# Editing a minibinder against a Staphylococcus DUF3846 protein

The surface this binder covered combined exposed beta strands, two helical stretches and the loops around them. It offered hydrophobic side chains to lean on, backbone groups available for hydrogen bonds and a scattering of acidic residues. It belonged to a DUF3846 domain-containing protein from Staphylococcus, and the sequence used may be one domain of that protein.

Target: MSYLKFDEDTLQLVEVEEHESETTLEFLYRELDCTLVNKVSCTNEIDIWVDDESLNTGNYNMIHTITNNKHPNSDTFILVGKLLFGTFNDEGDTIPLNEEQTRYVRNNITIESVSGNEYLAKMQSNNYNDGI

Starting binder, a helical miniprotein of 78 residues: SREEIRELLRELLRNNSPLTPEDLERMRRFINENQRGGELTEEEIEEFSSQEIFSMALAMAFTGSSPPSYRLYRLRRR

Predicted starting complex, target first:
Amino acid sequence: MSYLKFDEDTLQLVEVEEHESETTLEFLYRELDCTLVNKVSCTNEIDIWVDDESLNTGNYNMIHTITNNKHPNSDTFILVGKLLFGTFNDEGDTIPLNEEQTRYVRNNITIESVSGNEYLAKMQSNNYNDGI
Amino acid sequence: SREEIRELLRELLRNNSPLTPEDLERMRRFINENQRGGELTEEEIEEFSSQEIFSMALAMAFTGSSPPSYRLYRLRRR
């Protein structure tokens, strides 16, 4: 069982694990390179952990458009910065993904990543004037 | 207005500017005024994290999308 981290170099999801000497919170701080974390729901079972101070510091280097292909019309959203996928138990504790959940993320979650400046250029080049 | 929020977002992204509480409040107001089919209360909009507010404002300003209401309360999925 592992967490899935979006690797900023390869733009692929990679499996990562807590070290035996870490608490789960220390693991989140290490993987997200921050000291304040939050989560956003990806599915009913799967959360995405993020740096909760990323926007307060103006770090827009990675803007992700995230789509759940099982629900593409209603389940597309944006997150900024490093991304770490996990789940939870009945007590609400954060735990690694099982194999089924890992396959679900790999097969159904699309992540399109650009810089803030690339996002702006993309919006302008599409000539969004025609709207829909 | 949508164009005012677009300009705010352009300046933030172009200049790597910190997102201020005033910017967040402008985005929350924009979301509240421009939601369609969503049933977000002002209280619910106040509860969103800065990432969630930014996500909704960016999508609504540049794509015309409404935020999906179910995203807010996926915690009930337990």

All structures and binding effects here were predicted by computer, so none should be taken as an experimental result. Each variant was made from the best design so far, called the reference, and compared with it.

1. Arg6 to Met changed a residue in the binder's first helix that had no stable contact with the target. In the prediction, the edit neither helped nor hurt binding, and the reference stayed. Methionine found no partner either. Elsewhere, the binder's Arg71 lost a hydrogen bond to the backbone of target Ser41, apparently at little cost.

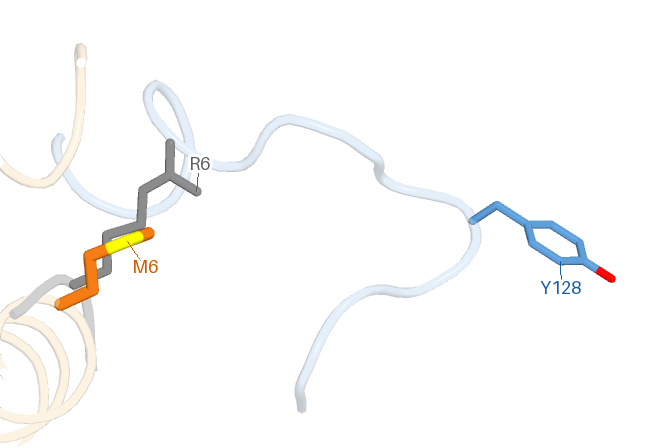
Arg6 to Met near target Tyr128, with the old side chain in gray, the new one in orange and the target in blue. Only one of the repeated predictions is pictured each time, with dashes for its possible hydrogen bonds; the discussion ignores those that don't recur across predictions.

2. Leu13 to Glu came with Leu58 to Phe. Leu13, in the first helix, had rested against target Tyr60, Gly116 and Leu120, and Leu58, in the fourth, against target Ile78 and Tyr119. This variant probably bound far worse and was dropped. Phe58 reached further, to target Leu120 and Met123, but Glu13 kept only Leu120, and the binder shifted away from target Tyr60. A charge on a hydrophobic patch and an oversized ring were both plausible causes.

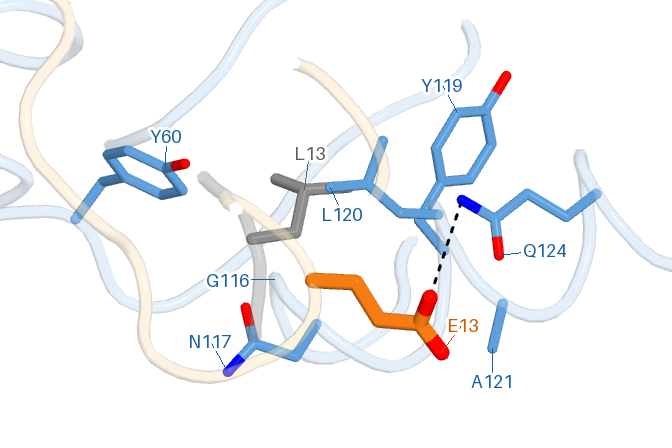
Leu13 to Glu, with target residues including Tyr60, Gly116, Tyr119 and Leu120.

3. Leu13 to Gly, Leu19 to Glu and Ser50 to Glu went in together. Leu13 had the contacts just described, while the loop residue Leu19 lay against target Leu55 and shared a backbone hydrogen bond with it. Ser50 only grazed target Asp52 and Leu55. What these edits did, basically, was cut predicted binding sharply. No reliable pose emerged. Removing hydrophobic side chains and adding acid near an aspartate could each have contributed.

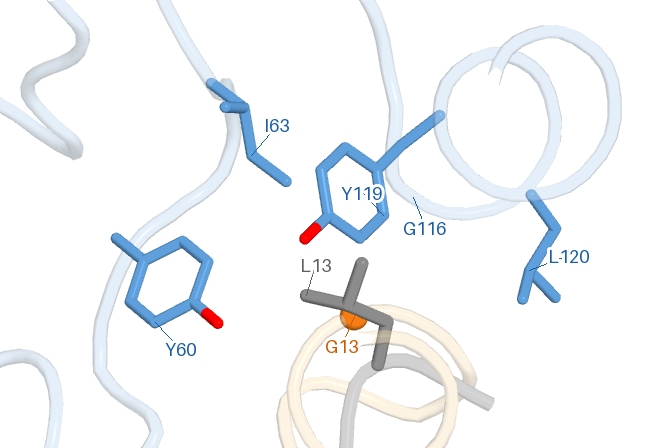
Leu13 to Gly, with target Tyr60, Ile63, Gly116, Tyr119 and Leu120.

4. Ser69 to Gly altered a fifth-helix residue with no lasting target contact. The variant was a better predicted binder than the reference and replaced it. Gly69 made no contact either, but the binder's Arg6 gained a salt bridge to target Asp130 and its Gln51 reached target Leu55. Its Arg71 lost hydrogen bonds to the backbone of target Ser41 and Cys42. Glycine may have let the helix settle differently, though the contacts offered no clear explanation.

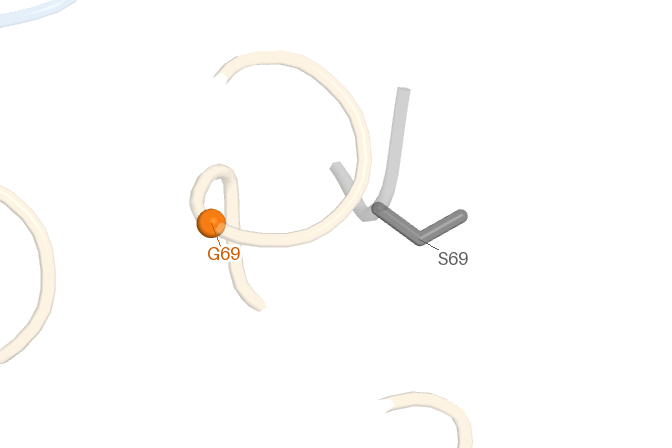
Ser69 to Gly, with the old binder laid onto the new pose and no target residue close enough to draw.

5. Leu58 to Trp was paired with Arg78 to Thr. Leu58 had sat against target Ile78 and Tyr119, while the binder's terminal Arg78 had no steady partner. The variant was predicted to engage the target far less strongly than the reference and was discarded. Trp58 added a hydrogen bond to target Tyr119 and reached target Met123, yet the pose moved. As with phenylalanine, a large ring here may have displaced the binder, although neither was tried alone.

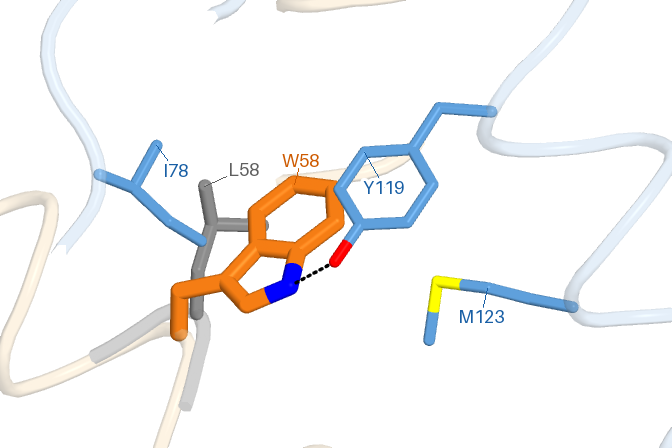
Leu58 to Trp, with target Ile78, Tyr119 and Met123.

6. Leu19 to Trp accompanied Ser55 to Phe. Leu19 had leaned on target Leu55, and the binder's Ser55, in the fourth helix, had touched target Ile78 and hydrogen bonded to its backbone. When evaluated, the pair hurt predicted binding badly. Trp19 kept only its backbone bond, Phe55 lost the bond to target Ile78, and the binder shifted. A small hydroxyl probably suited the target's strand better than a bulky ring unable to donate a hydrogen bond.

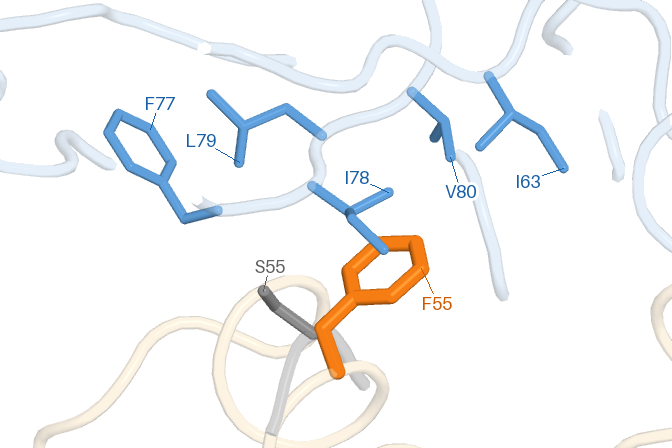
Ser55 to Phe, with target Ile63, Phe77, Ile78, Leu79 and Val80.

7. Tyr73 to Arg replaced a fifth-helix residue that made no consistent target contact. The variant probably bound about equally well, so the reference stood. Arg73 also stayed clear of the target, which likely explained why swapping a ring for a charge mattered so little.

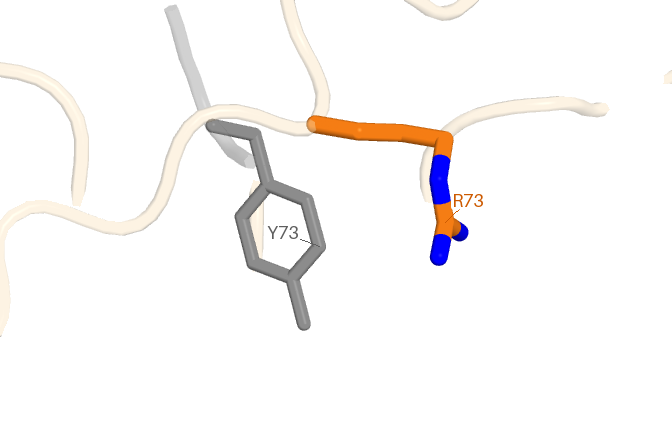
Tyr73 to Arg, with no target residue close enough to draw.

8. Gln51 to Leu was combined with Arg71 to Lys. Gln51, in the fourth helix, had nestled among target Val50, Leu55, Leu79 and Val80, hydrogen bonding to the Val80 backbone. Arg71, in the fifth, had lain against target Phe77 and formed a salt bridge with target Asp75. The effect was basically a steep fall in predicted binding, with no trustworthy pose. Lysine preserved the charge, whereas leucine could not reproduce glutamine's side-chain hydrogen bonding, making position 51 the likelier culprit.

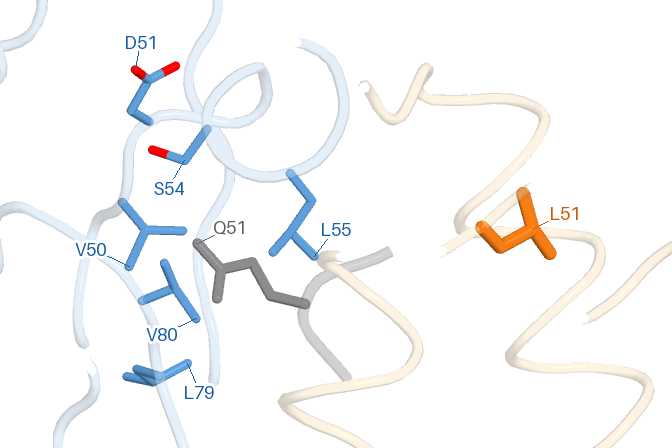
Gln51 to Leu, laid onto the earlier pose, with target residues including Val50, Leu55, Leu79 and Val80.

9. Leu12 to Met and Glu52 to Asn changed a first-helix residue touching target Tyr60 and a fourth-helix residue touching target Val40. This was a much worse predicted binder than the reference and was set aside. The model could not place it with confidence. Asparagine might have been too short to cover the valine, but such modest contacts did not account for so large a loss.

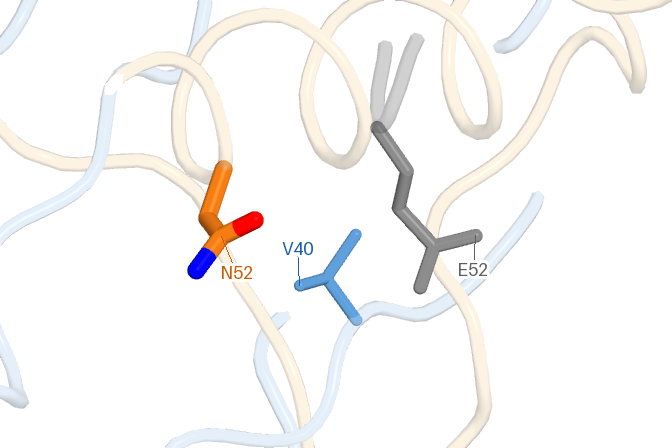
Glu52 to Asn, laid onto the earlier pose, with target Val40.

10. Arg2 to Pro changed the start of the first helix, which had no regular contact with the target. The variant was expected to engage the target as strongly as the reference and was not kept. Pro2 made no contact, and the binder's Arg6 lost its salt bridge to target Asp130 amid other small rearrangements. Proline is often tolerated in a helix's first turn, which probably applied here.

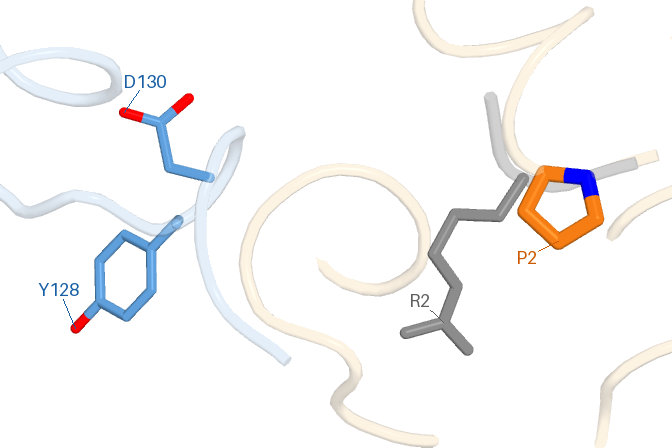
Arg2 to Pro, with target Tyr128 and Asp130.

11. Leu19 to Trp returned, this time with Ala61 to Met. Leu19 had its side-chain and backbone contacts with target Leu55, while Ala61, in the fourth helix, had no steady partner. Evaluation showed that the pair hurt predicted binding, and it was dropped. Trp19 kept both kinds of contact and Met61 gained none. As in variant 6, the pose shifted and the binder's Leu12 and Leu13 left target Tyr60, suggesting that tryptophan was too large for this loop.

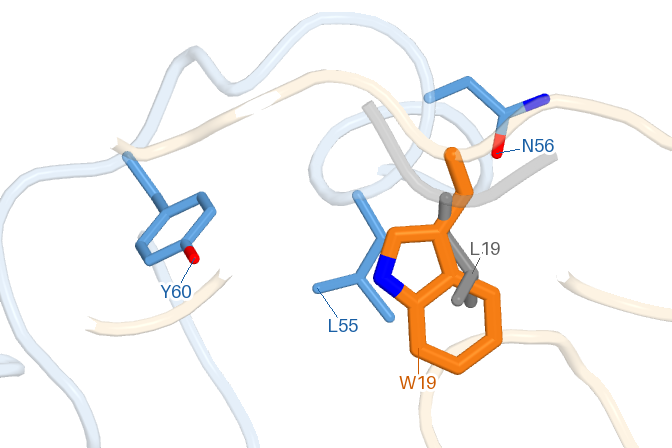
Leu19 to Trp, with target Leu55, Asn56 and Tyr60.

12. Arg71 to His replaced the side chain that had rested on target Phe77 and paired with target Asp75. The variant probably bound about as well as the reference, which remained in place. His71 still touched Asp75 but lost the salt bridge and the Phe77 contact. That attractive-looking charge pair therefore seemed dispensable, which strengthened the suspicion of Gln51 to Leu in variant 8.

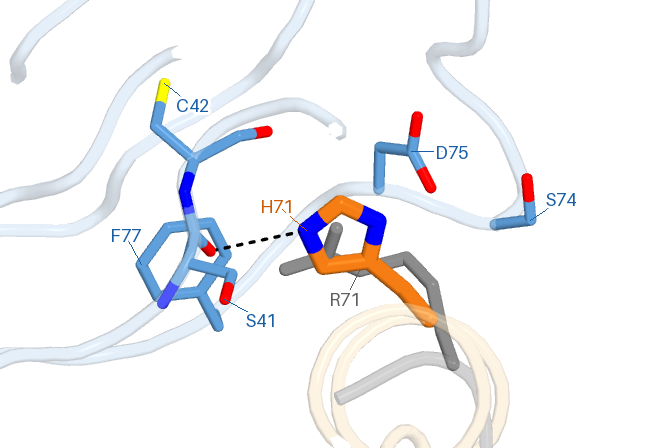
Arg71 to His, with target Ser41, Cys42, Ser74, Asp75 and Phe77.

13. Glu52 to Tyr came with Thr63 to Leu, both in the fourth helix. Glu52 had touched target Val40, and Thr63 had no stable target contact. What the pair did was greatly reduce predicted binding, leaving no dependable pose. Since a shorter and a bulkier replacement had now both appeared in poor variants, Glu52 may have mattered more than its contact suggested, though each came with another edit.

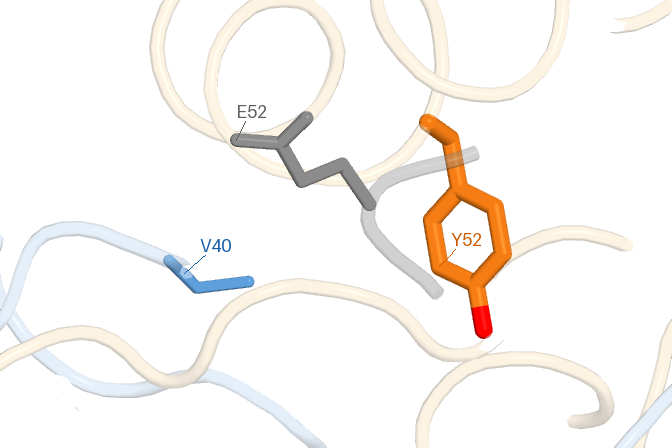
Glu52 to Tyr, laid onto the earlier pose, with target Val40.

14. Asn16 to Gly was paired with Arg74 to Leu. Asn16, in a loop, had only brushed target Thr57, Gly58, Tyr60 and Asn61, and Arg74, in the fifth helix, had no steady contact in the reference. The variant was a better predicted binder and became the new reference. Gly16 remained marginal, while Leu74 settled against target Ser41, Thr43 and Asn44, and the binder's Leu13 reached target Tyr119. Leucine may have fitted better than a mobile arginine, but glycine could also have helped by relaxing its loop.

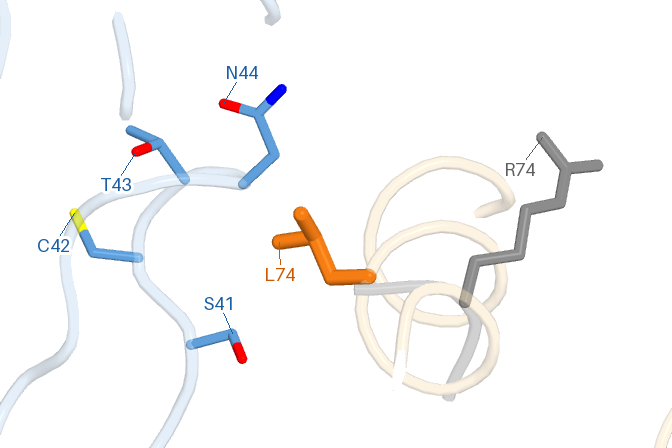
Arg74 to Leu, with target Ser41, Cys42, Thr43 and Asn44.

15. Glu52 to Ala and Leu74 to Ile changed the residues lying against target Val40 and against target Ser41, Thr43 and Asn44, respectively. The variant was modelled as engaging the target much less strongly than the reference and was discarded. No convincing pose was found. Once again Glu52 had been replaced, although isoleucine, which branches close to the backbone, might also have suited the helix poorly.

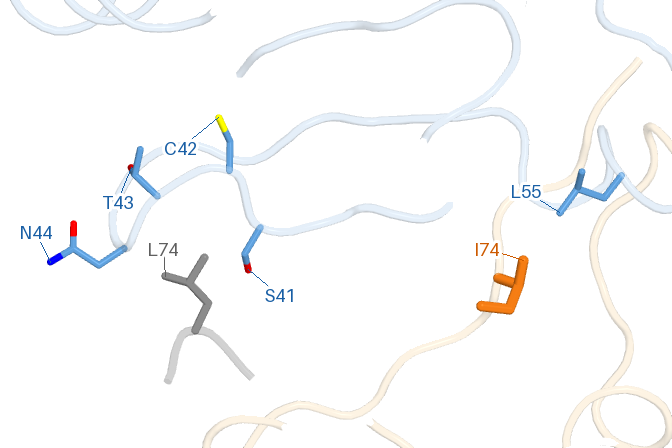
Leu74 to Ile, laid onto the earlier pose, with target Ser41, Cys42, Thr43, Asn44 and Leu55.

16. Leu19 to Val, Ala59 to Gln and Tyr73 to Arg were made together. Leu19 had held target Leu55, Ala59 in the fourth helix had no consistent contact, and Tyr73 had just skimmed target Asn44. On evaluation, the trio helped predicted binding and was carried forward. Val19 preserved leucine's contacts, and Arg73 made no steady ones. Gln59 touched target Ile78 and hydrogen bonded to the backbone of target Thr76. That new grip on the strand was a plausible reason, though it was never isolated.

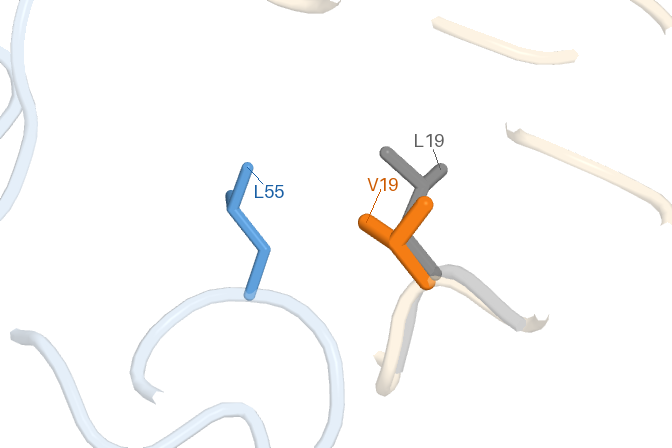
Leu19 to Val, with target Leu55.

17. Gln51 to Phe was joined by Pro68 to Lys and Arg71 to Lys. Gln51 had touched target Val50 and Leu79 and bonded to the backbone of target Asp51 and Val80. Pro68, in a loop, had grazed target Asp75, while Arg71 had engaged target Ser41, Asp75 and Phe77. The variant probably bound far worse and was dropped. Phe51 made hydrophobic contacts but lost the hydrogen bonds, neither lysine found a partner, and the pose shifted. Losing glutamine's amide again seemed costly, though both Gln51 variants also carried Lys71.

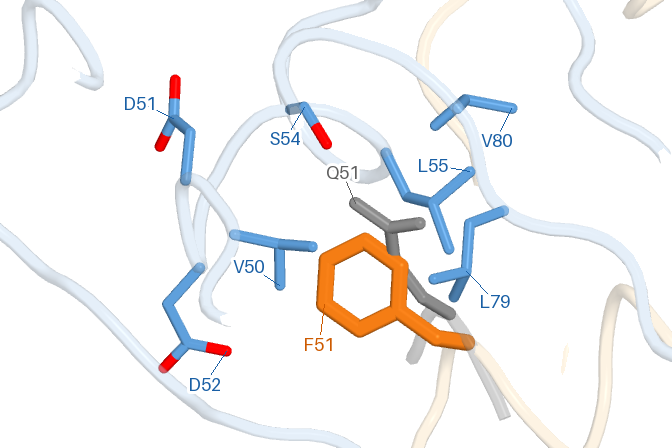
Gln51 to Phe, with target residues including Val50, Asp51, Leu55, Leu79 and Val80.

The best design overall was variant 16, which carried Asn16 to Gly, Leu19 to Val, Ala59 to Gln, Ser69 to Gly, Tyr73 to Arg and Arg74 to Leu. It was predicted to bind far better than the starting binder, with a confidently modelled interface.

Final binder: SREEIRELLRELLRNGSPVTPEDLERMRRFINENQRGGELTEEEIEEFSSQEIFSMALQMAFTGSSPPGYRLRLLRRR

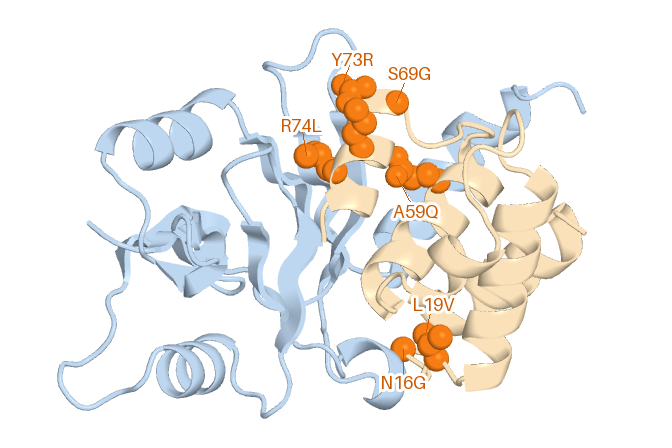
The final complex, with the target in pale blue, the binder in pale orange and side chains that differ from the start as orange spheres.

The predictions favored a binder whose fourth helix met the target's strand with polar side chains. Binder Gln51, Ser55 and Gln59 hydrogen bonded to the backbone of target Val80, Ile78 and Thr76, respectively. Hydrophobic binder residues surrounded them: Leu13 and Leu58 by target Tyr119, Phe54 on target Leu55 and Val80, and Phe62 on target Met123. The favored designs also kept Glu52 beside target Val40, a leucine or valine at binder position 19, and leucine at 74 against target Ser41 to Asn44. Glycine at 69 helped, apparently indirectly, while binder positions 2, 6, 71 and 73 tolerated the substitutions tried singly.

The predictions disfavored variants with large rings at binder positions 19, 55 or 58, glutamate or glycine at 13, hydrophobic replacements for Gln51, or any of the tested replacements for Glu52. Those edits always had companions, so each warning remains an inference. Overall, the models favored moderately sized hydrophobic side chains on the target's greasy patches and hydrogen bond partners along its exposed backbone.